# Side-chain substitutions in a minibinder against holo-[acyl-carrier-protein] synthase

The site on bacterial holo-[acyl-carrier-protein] synthase posed a problem of mixed chemistry. Its β-strands presented isoleucine, valine, methionine and phenylalanine side chains alongside serine hydroxyls and exposed backbone. A binder had to cover the nonpolar surface while accommodating polar groups that would otherwise hydrogen-bond to water.

Target sequence: MIKGIGVDIVEIQRIKEAVEKHGDGFLERVYTAKEINYCKSQKAWRYPELAVRFAAKEAYSKAVGTGITGFARNNRGMHWKAIEVRNNSRGKPQIYLKGKPVPEVQVSLSHCRDFAVAMVVIG

Starting binder sequence: GSREAAAPDERRRFSRRLPAEPGVSLELVLFEDPRGRLASIVLYIHEPGKTTELARLREIPADSADEVFDRLVAAMAEVAGVRYQ

Structure prediction before any mutation:
């Protein structure tokens, strides 16, 4: 039974601009250390990979509903970093929540030239 | 529908509907603005006797809209396919 569905798109250029403007301030607020390490090449950021992870966190938040305080920067302050995307040994993305896998959640990530897309299904 | 669902004069350009579980389907619809400059993509869930708008992605540049839609359809197929496997 589907318990939640979320979808999001993110313009890759906007992620690039946020990194250029805010640097580690943006990156460390939004991404876990593992995600940062995955998205960094020796020369440059892999902006599409940053963008799909941003979209995945948004899609997951939407899938659990707008009233879920754990993901919103509400007055109680749950961080974007609580939602983590990791790739398994076959390269398939999986959602981790506070460091633990969430096996009832399926996520799909993709990008084209200008946009990153994510869809999340719970249940 | 609501007044927001009547966003200005958009027309259906593409749609893709896939089963997600017995009696339930998901549908992505690409709407385009009458001048063809911007698009919206809407996710619906269809249940017996009920259709609900789950998400609406607005202001997608027309130059990207078909490709974004195709990628979203592929994403929907992947997650819905897992549920039926």
């Amino acid at each position: 039974m589907i318990k939640g569905i979320g979808v999001d798109i993110v313009e890759i250029q906007r992620i690039k601009e946020a990194v250029e403007k805010h640097g580690d301030g943006f990156l460390e607020r939004v991404y876990t250390a593992k995600e940062i390490n995955y998205c960094k090449s020796q020369k440059a950021w892999r902006y599409p990979e940053l963008a799909v992870r941003f979209a995945a966190k948004e899609a997951y938040s939407k899938a659990v509903g707008t009233g879920i305080t754990g993901f919103a920067r509400n007055n109680r302050g749950m961080h974007w970093k609580a939602i983590e995307v990791r790739n398994n040994s076959r390269g398939k993305p999986q959602i981790y929540l506070k460091g633990k896998p969430v096996p009832e959640v399926q996520v799909s990530l993709s990008h084209c030239r200008d946009f990153a897309v994510a869809m999340v299904v719970i249940g | 529908g609501s007044r927001e669902a009547a966003a200005p004069d958009e027309r259906r350009r593409f749609s893709r509907r896939l089963p997600a579980e017995p009696g339930v389907s998901l549908e992505l619809v690409l709407f385009e603005d009458p001048r063809g400059r911007l698009a919206s993509i809407v996710l619906y869930i269809h249940e017996p006797g009920k259709t609900t708008e789950l998400a609406r992605l607005r202001e997608i540049p027309a130059d990207s809209a078909d490709e974004v839609f195709d990628r979203l359809v592929a994403a929907m197929a992947e997650v819905a396919g897992v549920r039926y496997q």

All structures and binding effects were computed, and none was measured. The 85-residue binder met the site mainly through its four strands and a helix. Each mutant was built on and compared with the incumbent, the best design up to that point.

## E21R

E21R was predicted to impair binding. Glu21, in the binder's first strand, had touched target Met1 and hydrogen-bonded to the backbone of Met1 and Ile2. Arginine reverses the charge and donates hydrogen bonds where glutamate accepts them, a plausible mismatch, although the mutant could not be placed reliably on the target.

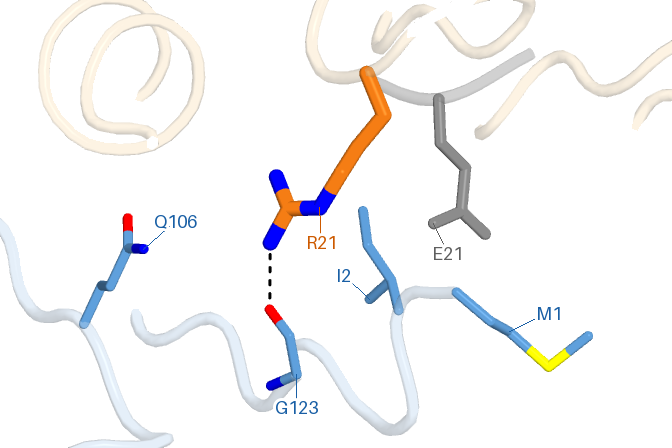
E21R near target Met1, Ile2, Gln106 and Gly123, with the old side chain gray, the new one orange and target residues blue. These views use one predicted model apiece and draw its polar contacts as dashes; the description keeps to bonds found in a majority of the models.

## V79S

V79S was expected to reduce affinity. Val79, in the binder's helix, had rested against target Gln106, Val107, Met119 and Val121. No dependable complex emerged with serine, whose hydroxyl probably suited this largely nonpolar patch poorly.

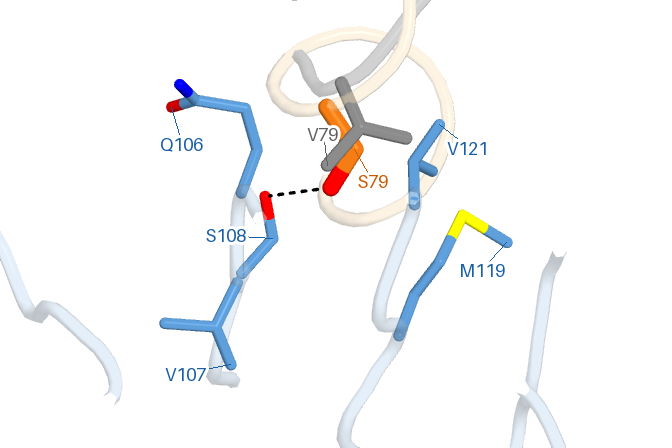
V79S with target Gln106, Val107, Ser108, Met119 and Val121.

## E21A

E21A also impaired predicted binding and left the binder's position uncertain. Alanine has no side-chain acceptor for the backbone of target Met1 and Ile2, so losing the carboxylate could explain both this result and that with arginine.

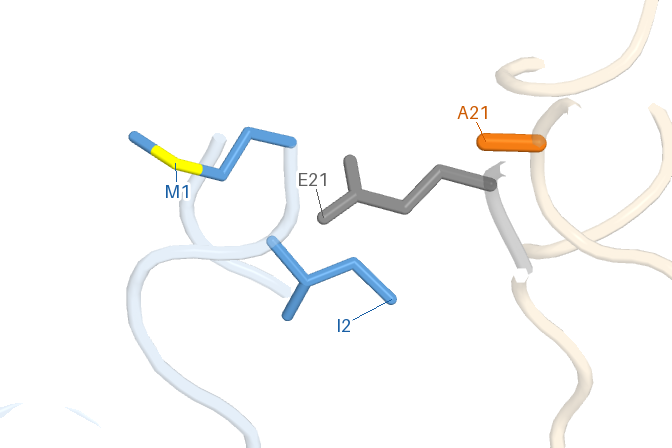
E21A beside target Met1 and Ile2.

## I60Y

With I60Y, affinity was expected to fall. Ile60, in the binder's fourth strand, had made a nonpolar contact with target Ile9. The larger tyrosine may have been hard to accommodate, but its modelled arrangement was too uncertain to show this.

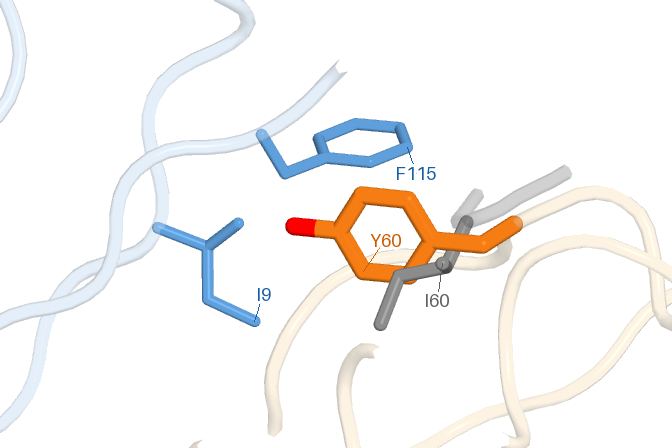
I60Y with target Ile9 and Phe115.

## L26S

L26S was predicted to impair binding. Leu26, in the binder's second strand, had covered target Ile5, which a short, polar serine would be unlikely to shield as well. This remained an inference, as the mutant gave no trustworthy complex.

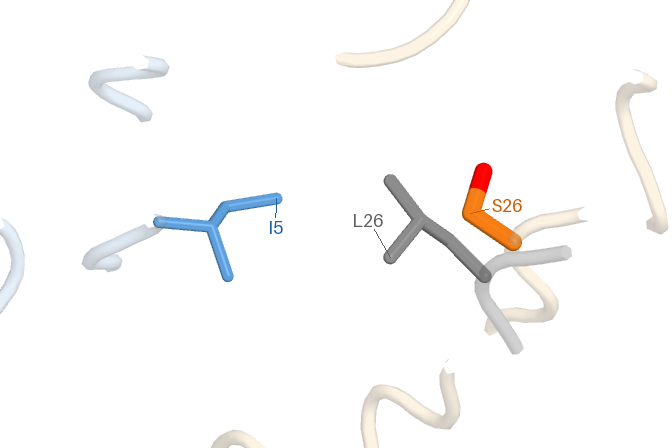
L26S next to target Ile5.

## E21H and E78D

Together, E21H and E78D were expected to reduce affinity. Binder Glu21 had hydrogen-bonded to the target's N-terminal backbone, and Glu78, in the helix, to target Ser108. The mutant's placement was unresolved. Removal of the Glu21 carboxylate fitted the earlier results, but the two effects could not be separated.

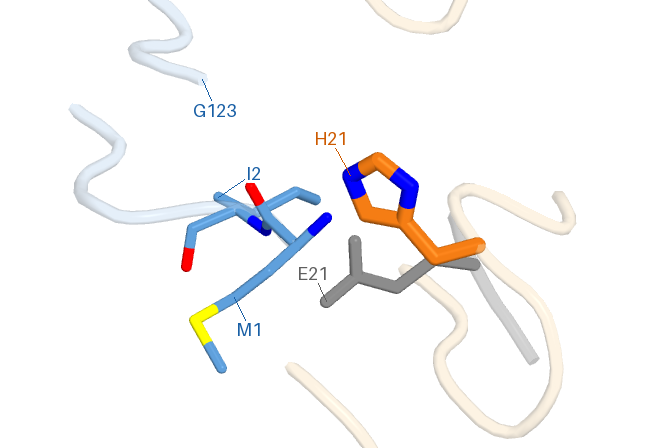
E21H with target Met1, Ile2 and Gly123.

## L57A

L57A was predicted to improve binding and became the incumbent. Leu57, in the binder's fourth strand, had contacted target Val7 and Ile9, whereas alanine reached only Ile9. Binder Ile60 also lost touch with Ile9. These reduced contacts did not explain the gain.

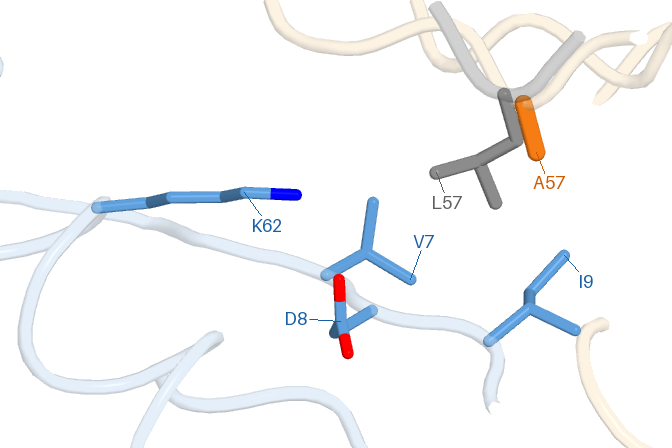
L57A with target Val7, Asp8, Ile9 and Lys62.

## E78D

On its own, E78D enhanced the expected affinity and was carried forward. Like glutamate, aspartate lay against target Ser108 and hydrogen-bonded to it. The shorter side chain may have held this bond with less loss of flexibility. The result also pointed to E21H as the likelier liability in the earlier pair, although the background had changed.

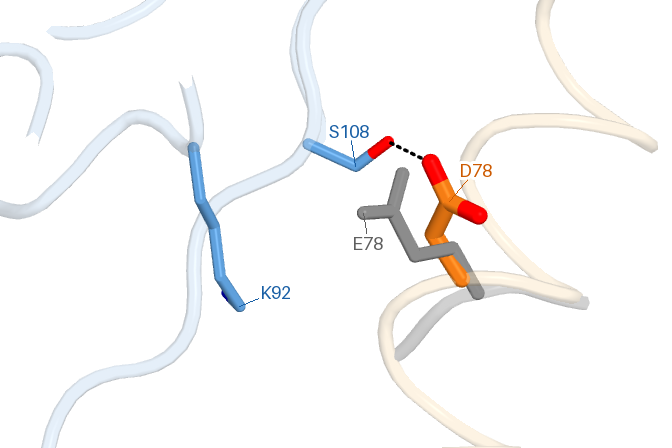
E78D near target Lys92 and Ser108.

## A57F

A57F was predicted to improve binding greatly, making this mutant the incumbent. Where alanine had touched only target Ile9, phenylalanine spanned Val7, Asp8 and Ile9. Elsewhere, binder Glu21 gained contact with target Ile2, and binder Leu43 lost contact with Ile5. The flat ring probably fitted this strand well; size alone was no explanation, since alanine had outperformed leucine.

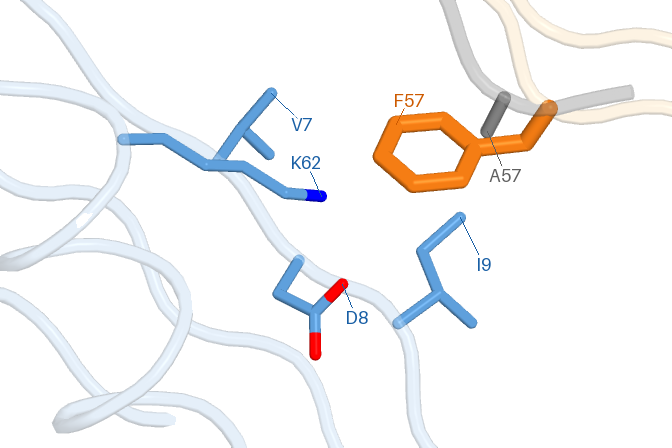
A57F with target Val7, Asp8, Ile9 and Lys62.

## A20G

A20G sharply reduced the expected affinity. Ala20, in the binder's first strand, had only grazed target Ile2, and glycine made no stable contact. Binder Arg83 lost its contact with target Val121 and its hydrogen bond to the Gly123 backbone, while binder Leu18, Arg71 and Val79 gained contacts. The direct loss seemed too small for such an effect, and glycine may instead have loosened the strand beside Glu21.

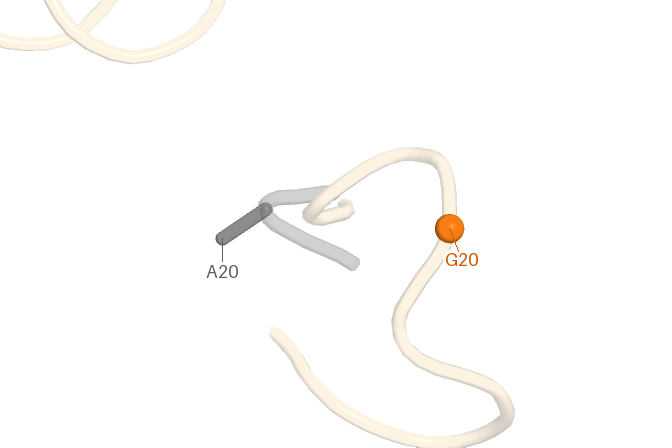
A20G, with the old binder laid onto the new pose and no target residue close enough to be drawn.

## F57N

Binding was predicted to be severely impaired by F57N. Asparagine kept the contact with target Ile9 but gave up Val7 and Asp8. Binder Arg83 again lost its bond to Gly123, and new contacts from binder Glu21 and Val79 did not compensate. The short amide probably brought polarity to a nonpolar surface without gaining a hydrogen bond.

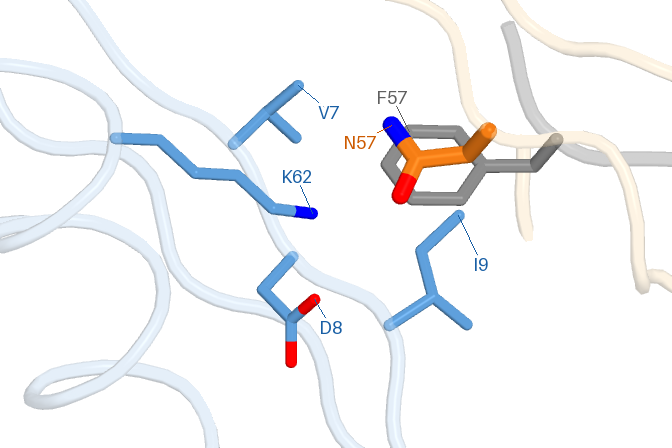
F57N with target Val7, Asp8, Ile9 and Lys62.

## L26I and R83L

The combination of L26I and R83L was expected to reduce affinity substantially. Isoleucine, which branches closer to the backbone, only brushed the target Ile5 that Leu26 had covered. In the binder's C-terminal loop, Leu83 kept arginine's contacts with target Ile2 and Val121 but lost the hydrogen bond to the Gly123 backbone. Either change could have been responsible.

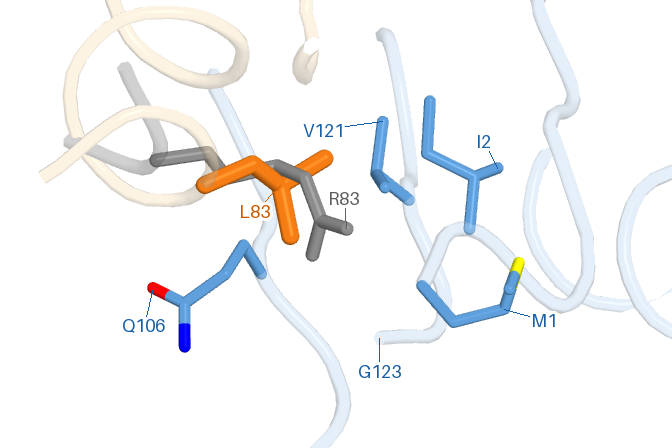
R83L with target Met1, Ile2, Gln106, Val121 and Gly123.

## E47R and A80L

E47R with A80L was predicted to improve binding, and both entered the incumbent. Position 47, in the binder's third strand, made no stable target contact before or after. In the helix, Leu80 lightly touched target Ile2, which alanine had not. Binder Val79 gained contact with target Ser108, while binder Arg83 lost Ile2, Val121 and the Gly123 bond, suggesting that these were dispensable. The contacts did not clearly explain the gain, and neither substitution could be credited alone.

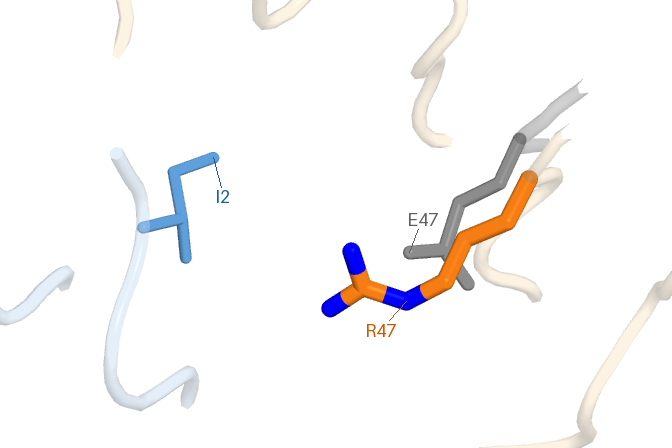
E47R, shown with target Ile2.

## V79A

V79A left the expected affinity about the same and was not retained. Valine had touched target Gln106, Val107, Ser108, Met119 and Val121. Alanine kept only Met119, while binder Ala75 settled against Ser108. The full bulk of valine was apparently unnecessary when the replacement stayed nonpolar.

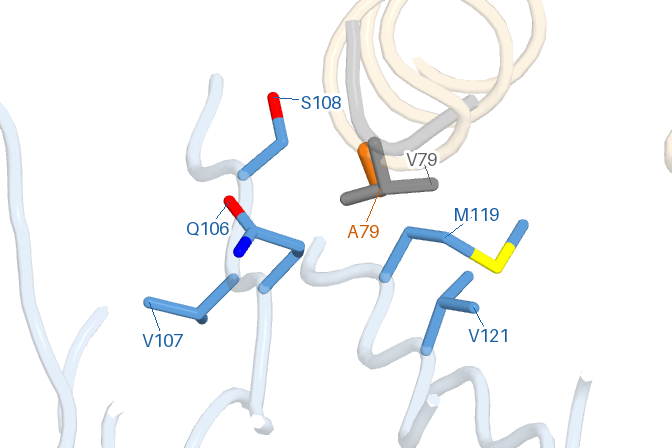
V79A with target Gln106, Val107, Ser108, Met119 and Val121.

## V79S

Tested on the newer incumbent, V79S was predicted to impair binding markedly. Of valine's nonpolar contacts, serine retained only target Val121. Backbone hydrogen bonds linking binder Ser79 and Ala75 to target Ser108 appeared but did not offset the loss. Because the similarly small alanine was tolerated, the hydroxyl was the likely cause.

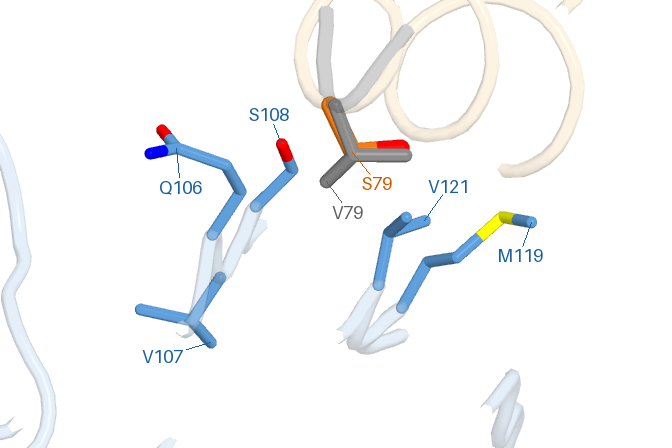
V79S with target Gln106, Val107, Ser108, Met119 and Val121.

## A75G

A75G had little predicted effect on binding, and the incumbent stood. Both residues at this helix position only skimmed target Ser108 and Met119. Binder Asp78 lost its hydrogen bond to Ser108 as binder Arg71 gained one to target Ser110, an exchange that may have roughly balanced.

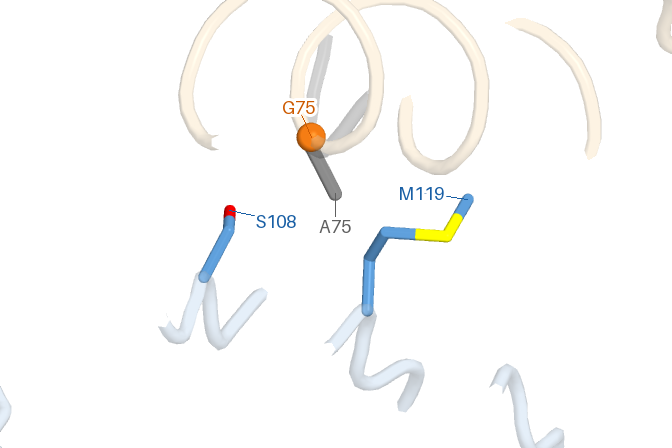
A75G beside target Ser108 and Met119.

## P61R

A large reduction in affinity was expected from P61R. Pro61, in the binder's fourth strand, had lain against target Phe115. The mutant had no reliable bound arrangement. Arginine may have removed both a compact nonpolar partner for the aromatic ring and proline's restraint on the backbone.

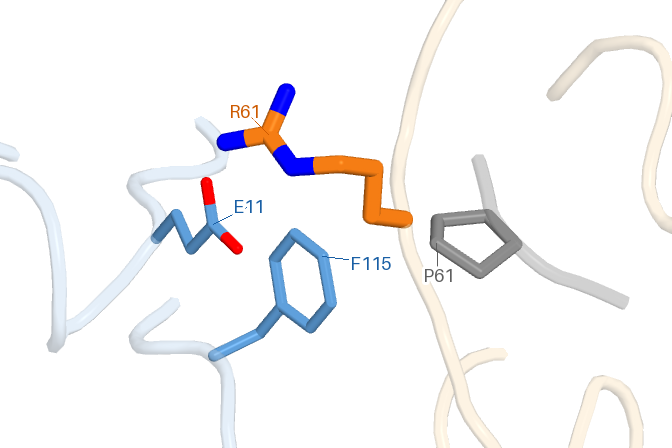
P61R, laid onto the earlier design's pose, with target Glu11 and Phe115.

## V79D

V79D was predicted to impair binding severely, and no credible complex was obtained. Placing a carboxylate where valine had met target Val107, Met119 and Val121 would probably strip water from a charge without supplying a partner. This agreed with the rejection of serine and the tolerance of alanine.

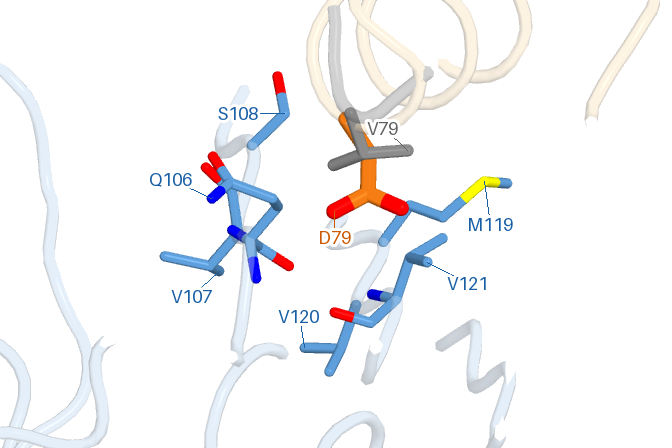
V79D, laid onto the earlier design's pose, with target Gln106, Val107, Ser108, Met119, Val120 and Val121.

## F57R

With F57R, the expected affinity was essentially unchanged, so phenylalanine stayed. Arginine gave up target Val7 and Asp8 but lay along Ile9 and hydrogen-bonded to its backbone. Binder Leu43 also lost contact with Val7. The long aliphatic stem and the new bond may have compensated in a way that asparagine could not.

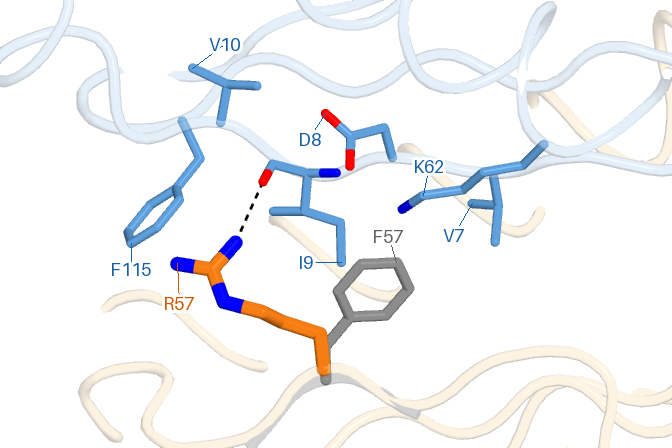
F57R with target Val7, Asp8, Ile9, Val10, Lys62 and Phe115.

## The final design

The best design overall differed from the start by E47R, L57F, E78D and A80L, and was predicted to bind far better, with a confidently modelled interface.

Final binder sequence: GSREAAAPDERRRFSRRLPAEPGVSLELVLFEDPRGRLASIVLYIHRPGKTTELARFREIPADSADEVFDRLVAAMADVLGVRYQ

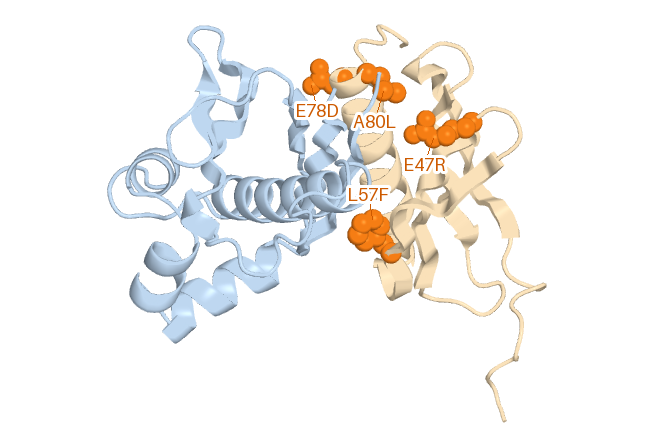
The final complex, with the target pale blue, the binder pale orange and side chains that differ from the start as orange spheres.

## What the predictions favored at this site

The predictions favored nonpolar coverage of the target's strands. At binder position 57, phenylalanine across target Val7, Asp8 and Ile9 gave the largest gain, and arginine with a backbone hydrogen bond did about as well. Position 79, facing target Met119 and Val121, needed a small nonpolar residue, either valine or alanine. Leucine at 26 was preferred against target Ile5, and proline at 61 against Phe115. Binder Leu43, Leu54, Val68, Leu72 and Met76 completed the nonpolar surface but were never varied.

Polar side chains were favored where they had a partner: binder Glu21 at the target's N-terminal backbone, and Asp78 at target Ser108. Arg47 and Leu80 were supported only as a pair.

The changes to avoid, by prediction, were serine or aspartate at binder position 79, asparagine at 57, serine at 26, tyrosine at 60, arginine at 61, glycine at 20, the pairing of L26I with R83L, and loss of the carboxylate at 21.